# Mutating a minibinder against a Paenibacillus GNAT superfamily N-acetyltransferase

Target sequence: MTVIIRTTQPEDLIPLTALMHEYVVGFYNNLWPGDEAIHLLINNLLNHQIGVQFVAEQDNQLIGFSTLYFTYSTMKAERVAIMNDLFVVEAFRDSEVETKLFEQCQQYTREYGCPYMSWITAETNVRAQQLFERLGATRGAWVNYSIT

Starting binder: MEEAYDKLKNFMENIFDEYVENGDDLEELEKLIQEIFRKLLKEIEELIEDSSDDPEKEDELYEFYSKVNHLMAYFLFRIRKAKEELEEEEEEN

Here is the predicted structure of the unmutated complex.
């Protein structure tokens, strides 16, 4: 029963696309961008330049993933990491798998030289907020805006 | 694919119930379930690869893959809980 957290490999394409479909469509009820766009995104992350993805593997089955993107903080004049995605299949959400994925993102952020890792979560997602607080995260004071 | 999923779920429920009722080795059940699902998930992957020119079929196959993946996680969770209960009973005695 060993959970392995690792970076993605080209052979993960189909299982990872299935996890991302479940995340985007199933969990968030968003419009699917299309398999071609998602495959391009996965492939663009394989070289760890603009970001990196991790998968949680157990029993030769992918059961979760996370995505880090790299950007800059003007205030720090340094690269920072954004944890854009953190998802595990429902059976594992109250298990150590979600924590292991988070900790791998945190470790990679430190090793990449970023001063911090940041992310957002829905105001109504109390389960995720409680998890992050247990893991030592600090709730930010900034308001997030977007425009289309 | 709904019919195939329901047949799979019922098949796996029957195997699980039989092992529990007979007092069979839960470690053996765990390995059996892993093998069945691993082969099935691999077959679905191959079908997805063969359907790259049919977006509606490909989308249905990804949904089926996800449902089967969840079913695997569900049964493995149940086996591990059953093993924990047996260990607790042994400690009490």
């Amino acid at each position: 029963m060993t959970v392995i957290i690792r970076t993605t490999q080209p052979e993960d394409l189909i299982p990872l696309t299935a996890l991302m479909h479940e995340y985007v469509v199933g969990f968030y009820n968003n419009l699917w961008p299309g398999d071609e766009a998602i495959h391009l995104l996965i492939n663009n992350l394989l070289n760890h330049q603009i970001g990196v993805q991790f998968v949680a593997e157990q029993d030769n089955q992918l059961i979760g993933f996370s995505t880090l993107y790299f950007t800059y903080s003007t205030m720090k004049a340094e690269r920072v990491a954004i944890m854009n995605d953190l998802f595990v299949v429902e059976a594992f959400r109250d298990s150590e798998v979600e924590t292991k994925l988070f900790e791998q993102c945190q470790q990679y952020t430190r090793e990449y030289g970023c001063p911090y890792m940041s992310w957002i979560t829905a105001e109504t997602n109390v389960r995720a907020q409680q998890l992050f607080e247990r893991l030592g995260a600090t709730r930010g004071a900034w308001v997030n805006y977007s425009i289309t | 694919m709904e019919e195939a999923y329901d047949k799979l779920k019922n098949f796996m429920e029957n195997i699980f119930d039989e092992y529990v009722e007979n007092g069979d080795d839960l470690e053996e059940l765990e390995k059996l379930i892993q093998e069945i699902f691993r082969k099935l998930l691999k077959e679905i992957e191959e079908l997805i690869e063969d359907s790259s020119d049919d977006p509606e079929k490909e989308d249905e196959l990804y949904e089926f893959y996800s449902k089967v993946n969840h079913l695997m996680a569900y049964f493995l969770f149940r086996i591990r809980k059953a093993k924990e209960e047996l260990e607790e009973e042994e400690e009490e005695n």

All structures and binding effects here are model predictions, and experiments might show otherwise.

## Trial 1: Arg38 to Tyr, Tyr62 to Phe

The binder was modified through Arg38 to Tyr and Tyr62 to Phe, and its predicted affinity fell. Binder Arg38 had only grazed the target, whereas Tyr62 lay against target Ile14, Thr17, Ala18 and Asp35 and hydrogen-bonded to His39. Losing the tyrosine hydroxyl may have mattered, but the variant could not be placed reliably.

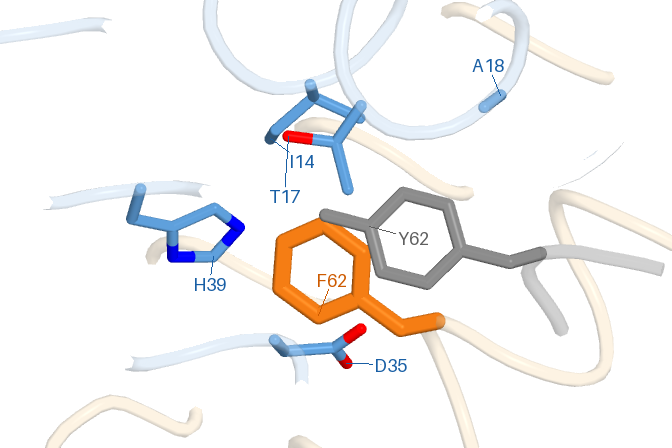
Tyr62 to Phe near target Ile14, Asp35 and His39, with the old side chain gray, the new one orange and target residues blue. Here and below, any dashes link polar atoms that lie close in one sampled model; a bond that most other predictions lack is treated as absent in the text.

## Trial 2: Glu45 to Gln, Tyr65 to Leu, Arg80 to Leu

Against the running best, this variant was predicted to bind more weakly. Its position was uncertain, but leucine could not keep binder Arg80's salt bridge to target Asp59, and might cover target Pro15 and Ala18 less well than Tyr65 had.

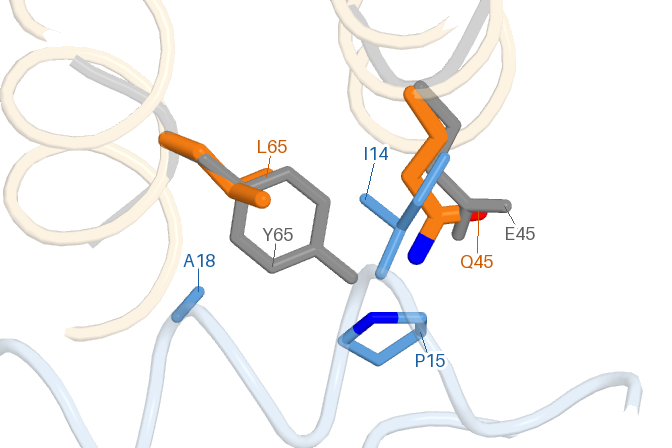
Tyr65 to Leu and Glu45 to Gln, overlaid on the earlier pose near target Ile14, Pro15 and Ala18.

## Trial 3: Glu45 to Phe, Ile48 to Ser, Asn69 to His

For this triple variant, computed affinity declined. Binder Glu45 and Ile48 had rested on target Ile14, while Asn69 hydrogen-bonded to target Gln61 and the Leu62 backbone. A small polar serine or a bulkier histidine could have disturbed these contacts, though no dependable structure emerged.

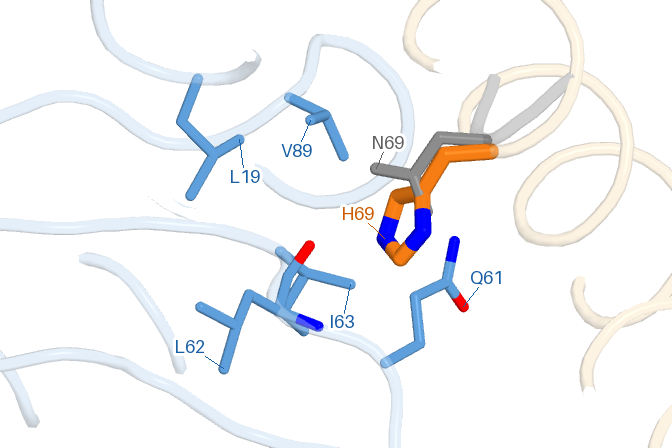
Asn69 to His, overlaid on the earlier pose near target Gln61, Leu62 and Ile63.

## Trial 4: Glu49 to Phe, Met72 to Phe

As a result of Glu49 to Phe and Met72 to Phe, predicted affinity was lost. The original side chains had touched target Ile14 and Gln61, respectively. Rigid rings may have fitted less easily than flexible chains, but the modelled complex was too uncertain to tell.

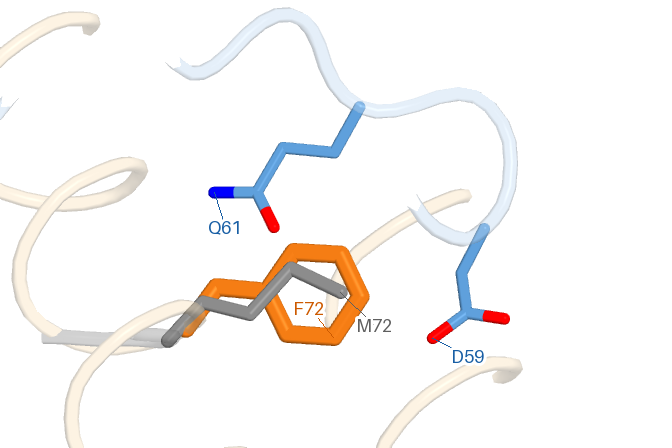
Met72 to Phe near target Asp59 and Gln61.

## Trial 5: Glu58 to Thr

Glu58 to Thr was a predicted upgrade to binding. The glutamate had held a negative charge close to target Asp35, whereas neutral threonine hydrogen-bonded to it. Trading repulsion for a bond probably explained the gain, even though binder Tyr62 lost its contacts with target Ile14 and His39. This variant became the running best.

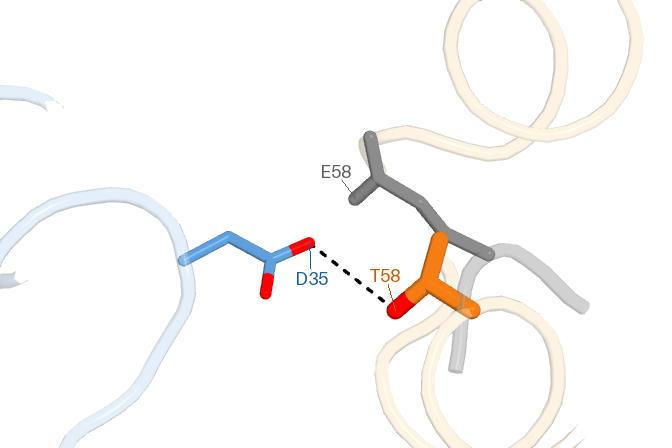
Glu58 to Thr near target Asp35.

## Trial 6: Met72 to Phe, Arg80 to Ser

With Met72 to Phe and Arg80 to Ser, modelled affinity decreased. Phe72 leaned on target Gln61 as methionine had, but Ser80 gave up the salt bridge to target Asp59 and scarcely reached Met1. New contacts between binder Arg38 and target Asp59 apparently did not compensate.

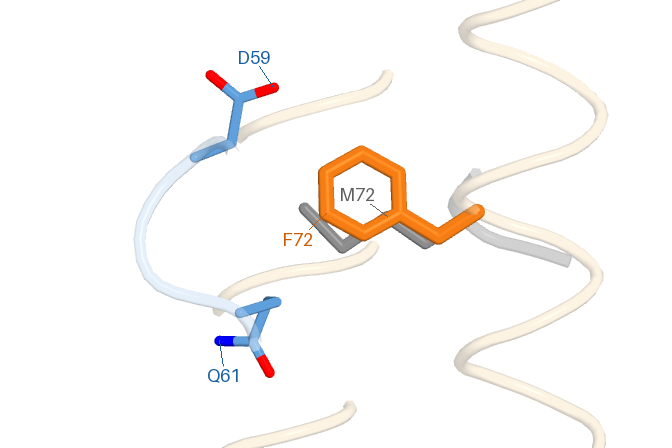
Met72 to Phe beside target Asp59 and Gln61.

## Trial 7: Ser66 to Arg, His70 to Phe

The binder received Ser66 to Arg and His70 to Phe, and its expected affinity fell. Both original residues had contacted target Glu22, with His70 supplying a hydrogen bond. Arg66 lay against target Ala18 and His21 instead, and Phe70 found no lasting partner. Abandoning Glu22 was a plausible cost, alongside lost hydrogen bonds to target Asp35 and His21.

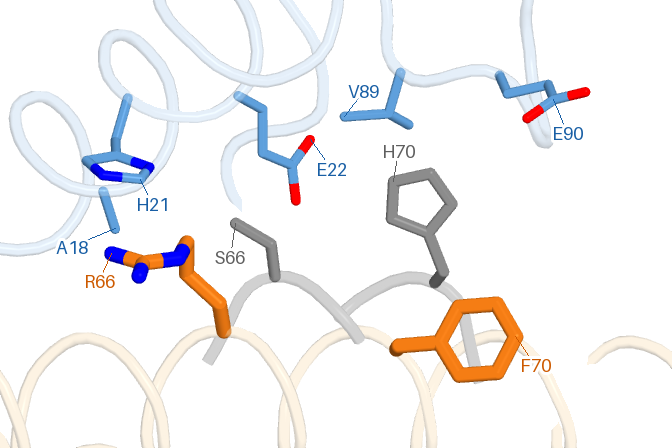
Ser66 to Arg and His70 to Phe near target Ala18, His21 and Glu22.

## Trial 8: Tyr62 to Trp, Tyr65 to Phe

Compared with the running best, this double variant bound more weakly in the prediction. Both new rings reached target Ile14, but binder Ile48 lost that contact, and binder positions 45 and 65 left target Pro15. Binder Gln34 also lost its hydrogen bond to target Asp59. Staying aromatic seemed insufficient to preserve the fit.

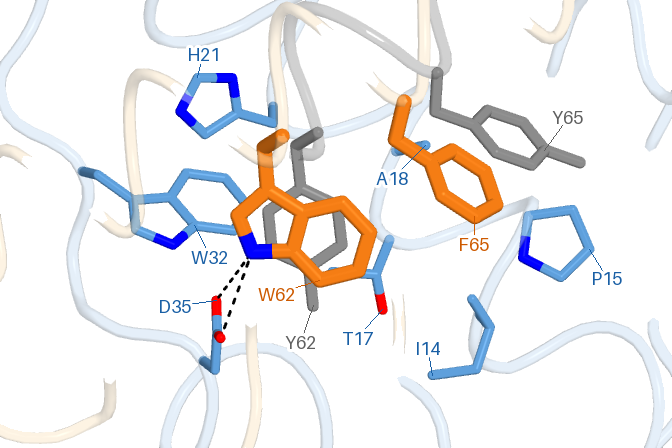
Tyr62 to Trp and Tyr65 to Phe near target Ile14, Pro15, Ala18 and Asp35.

## Trial 9: Glu49 to Asp, Tyr65 to Gln, Ser66 to Ala

For this variant, predicted affinity declined sharply. No trustworthy arrangement was found. The mutations shortened the side chains facing target Ile14 and Glu22 and removed the ring over Pro15 and Ala18, possibly loosening the fit along that target helix.

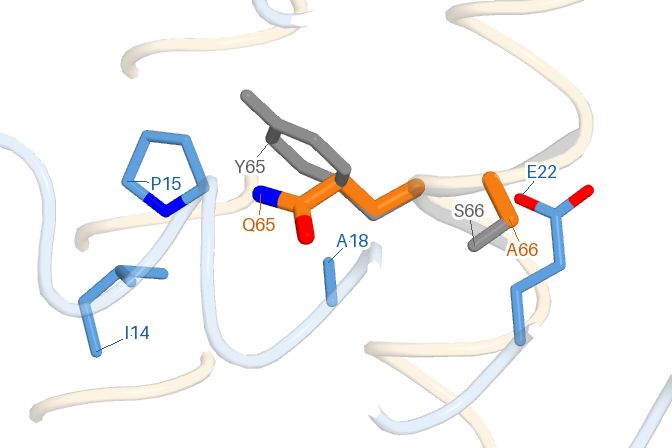
Tyr65 to Gln and Ser66 to Ala, overlaid on the earlier pose near target Pro15, Ala18 and Glu22.

## Trial 10: Arg38 to His, Met72 to Arg

As a result of Arg38 to His and Met72 to Arg, computed affinity was gained. His38 hydrogen-bonded to target Gln61, where arginine had made no stable contact. Arg72 kept methionine's contact with Gln61 and added hydrogen bonds to target Gln58 and a salt bridge to Asp59. Either residue could have helped on this polar patch, and both were carried forward.

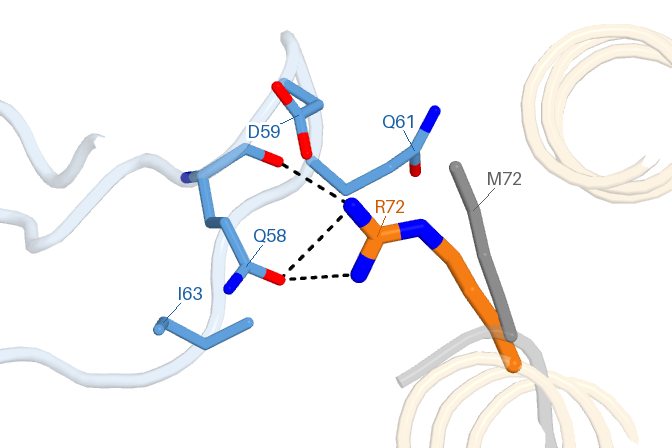
Met72 to Arg near target Gln58, Asp59 and Gln61.

## Trial 11: Glu63 to Gln, Tyr65 to Arg

Glu63 to Gln with Tyr65 to Arg was a large downgrade to predicted binding. The variant's placement was unresolved. Since binder Glu63 had only brushed target His21, the likelier cause was replacing the ring over nonpolar target Pro15 and Ala18 with a charged chain.

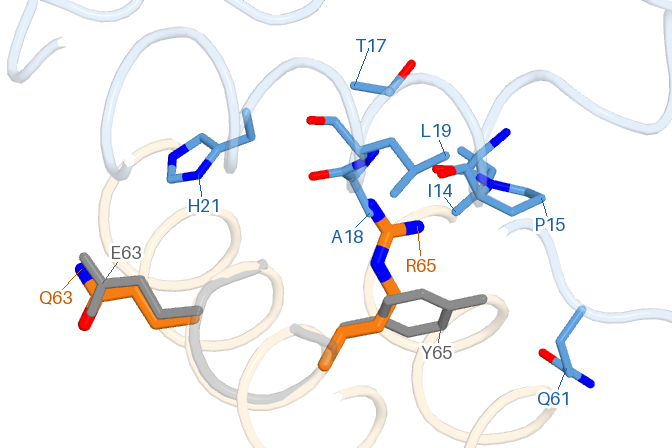
Tyr65 to Arg and Glu63 to Gln, overlaid on the earlier pose near target Pro15, Ala18 and His21.

## Trial 12: Pro55 to Glu, Asp59 to Phe, Ser66 to Gly

With these mutations, modelled affinity increased. Binder Asp59 had hydrogen-bonded to target His21, while Phe59 nestled against His21, Val25 and Trp32, a surface suited to a ring. Unlike proline, Glu55 engaged target Asp35, bonding to its backbone despite their like charges. Gly66 gave up serine's hydrogen bond to target Glu22. All three entered the running best, their separate contributions unknown.

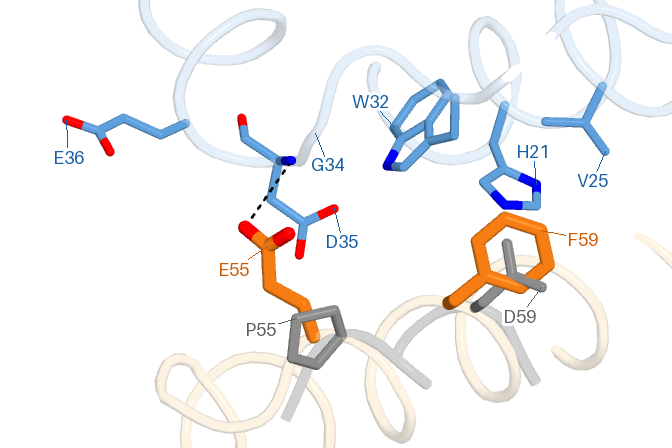
Asp59 to Phe and Pro55 to Glu near target His21, Val25, Trp32 and Asp35.

## Trial 13: Glu49 to Asn, Thr58 to Ile

The binder was altered through Glu49 to Asn and Thr58 to Ile, and its predicted affinity fell steeply. The shorter Asn49 hardly reached target Ile14. Ile58 lacked the hydroxyl that had bonded to target Asp35, and binder Glu55 lost hold of that residue too, suggesting that threonine had helped secure this end of the helix.

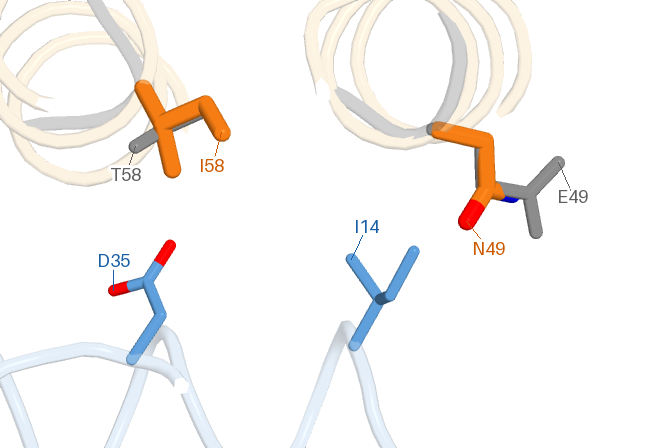
Glu49 to Asn and Thr58 to Ile near target Ile14 and Asp35.

## Trial 14: Arg78 to Lys

The Arg78 to Lys variant and the running best were predicted to bind about equally. Neither side chain consistently touched the target, and the charge was unchanged. The mutation was not kept.

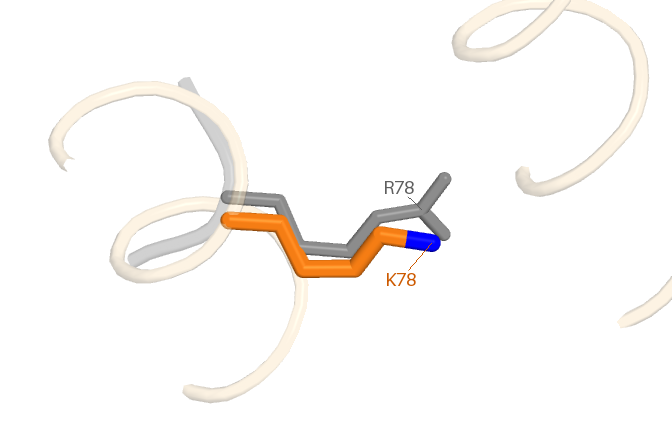
Arg78 to Lys, with no target residue near enough to draw.

## Trial 15: Phe59 to Gln, Gly66 to Lys

For this pair, computed affinity held roughly steady. Gln59 lost target Val25 but still touched Trp32 and His21, now hydrogen-bonding to the latter, while Lys66 reached target Glu22. Binder Tyr62 gained contacts as His38 and Glu55 lost hydrogen bonds. The changes may have cancelled out, and neither mutation was kept.

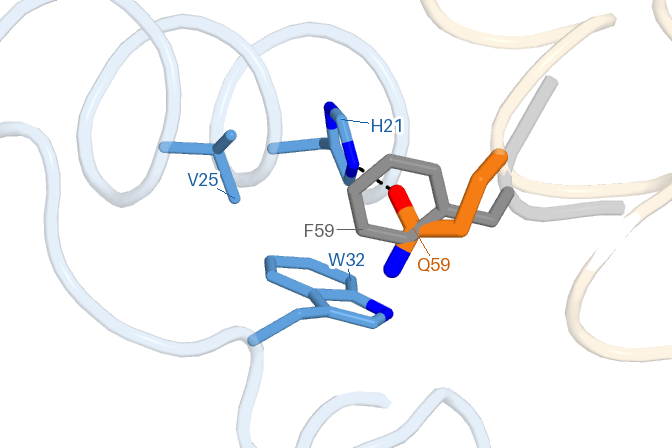
Phe59 to Gln near target His21, Val25 and Trp32.

## Trial 16: His70 to Arg, Arg80 to Tyr

Through His70 to Arg and Arg80 to Tyr, the binder gained predicted affinity. Arg70 replaced histidine's hydrogen bond to target Glu22 with a salt bridge, and Tyr80 settled on target Met1, which arginine had by then only skimmed. Together these apparently outweighed losses that included binder Arg72's salt bridge to target Asp59. Both were carried forward.

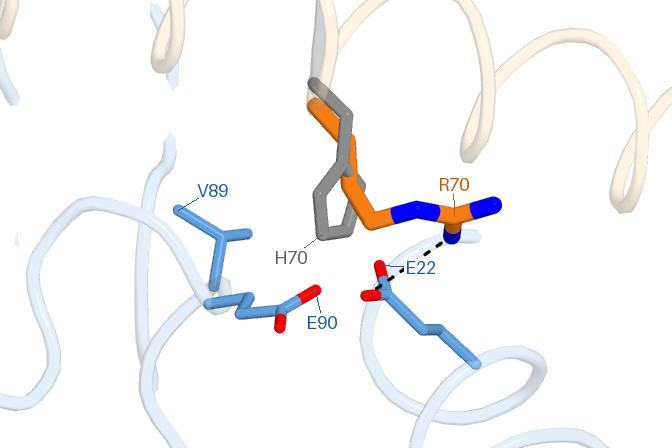
His70 to Arg near target Glu22, Val89 and Glu90.

## Trial 17: Gln34 to Glu, Glu45 to Asp, Phe59 to Lys

These mutations were a major downgrade to expected binding. With no reliable complex, the reasons were tentative. Glu34 could have repelled target Asp59, glutamine's hydrogen-bond partner, Asp45 had less reach toward target Ile14, and Lys59 brought charge to the site facing target Val25 and Trp32.

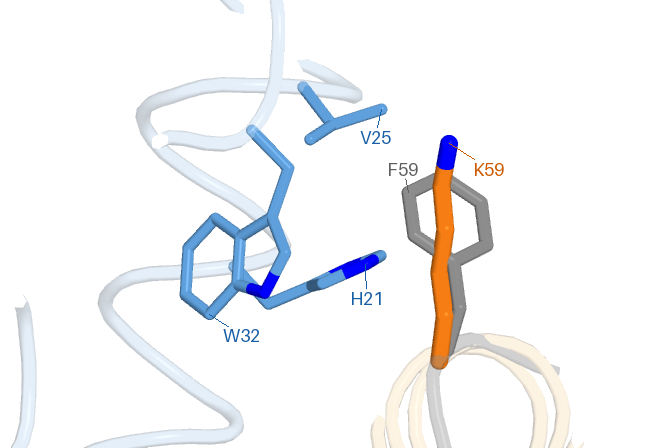
Phe59 to Lys, overlaid on the earlier pose near target His21, Val25 and Trp32.

## Trial 18: Arg72 to Phe

As a result of Arg72 to Phe, predicted affinity decreased. The ring still rested on target Gln61 but could not replace arginine's hydrogen bond to the Gln58 backbone. That loss probably outweighed a new bond from binder His38 to the target Asp59 backbone.

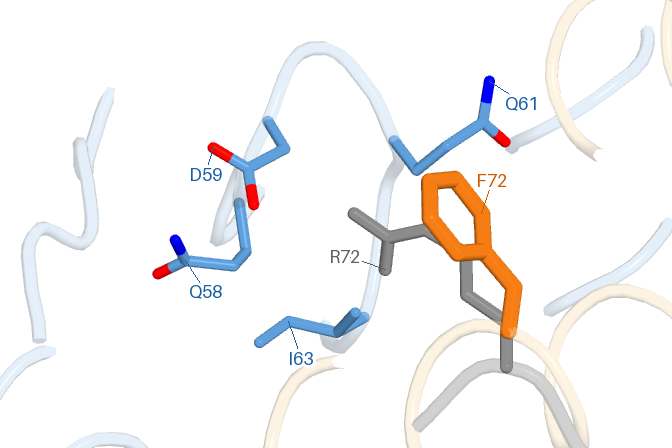
Arg72 to Phe near target Gln58, Asp59 and Gln61.

## The final design and what the predictions favored

The overall best came from trial 16 and was predicted to bind far better than the start. It carried the new residues His38, Glu55, Thr58, Phe59, Gly66, Arg70, Arg72 and Tyr80.

Final binder: MEEAYDKLKNFMENIFDEYVENGDDLEELEKLIQEIFHKLLKEIEELIEDSSDDEEKTFELYEFYGKVNRLRAYFLFRIYKAKEELEEEEEEN

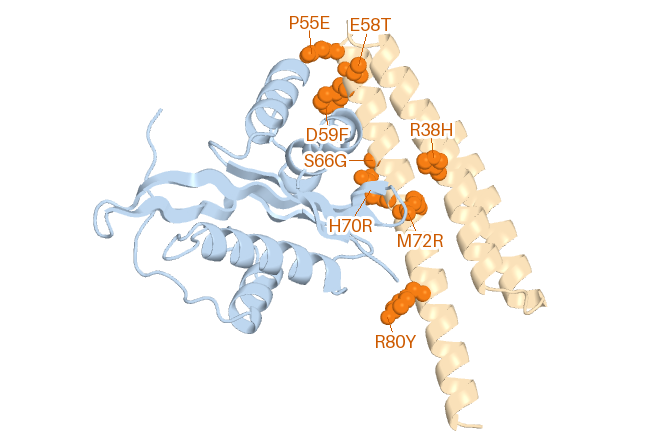
The final complex, with the target pale blue, the binder pale orange and side chains that differ from the start as orange spheres.

Along the target helix from Ile14 to His21, the predictions favored keeping binder Tyr62 and Tyr65, with Glu45, Ile48 and Glu49 around target Ile14. Binder Phe59 suited target His21, Val25 and Trp32, although glutamine did about as well when paired with Lys66.

Around that core, they favored partners for the target's acidic and polar groups: a neutral hydrogen-bond donor at binder position 58 for Asp35, a positive charge at 70 for Glu22, and donors at 34, 38, 69 and 72 for the stretch from Gln58 to Leu62. Of these choices, only Thr58 and Arg72 were supported by single mutations.

The predictions argued against glutamate at binder position 58 and phenylalanine at 72. Less directly, the combined mutations argued against replacing either core tyrosine, shortening the side chains around target Ile14, placing lysine at binder position 59, or putting nonpolar residues at 58 and 70, opposite the target's carboxylates.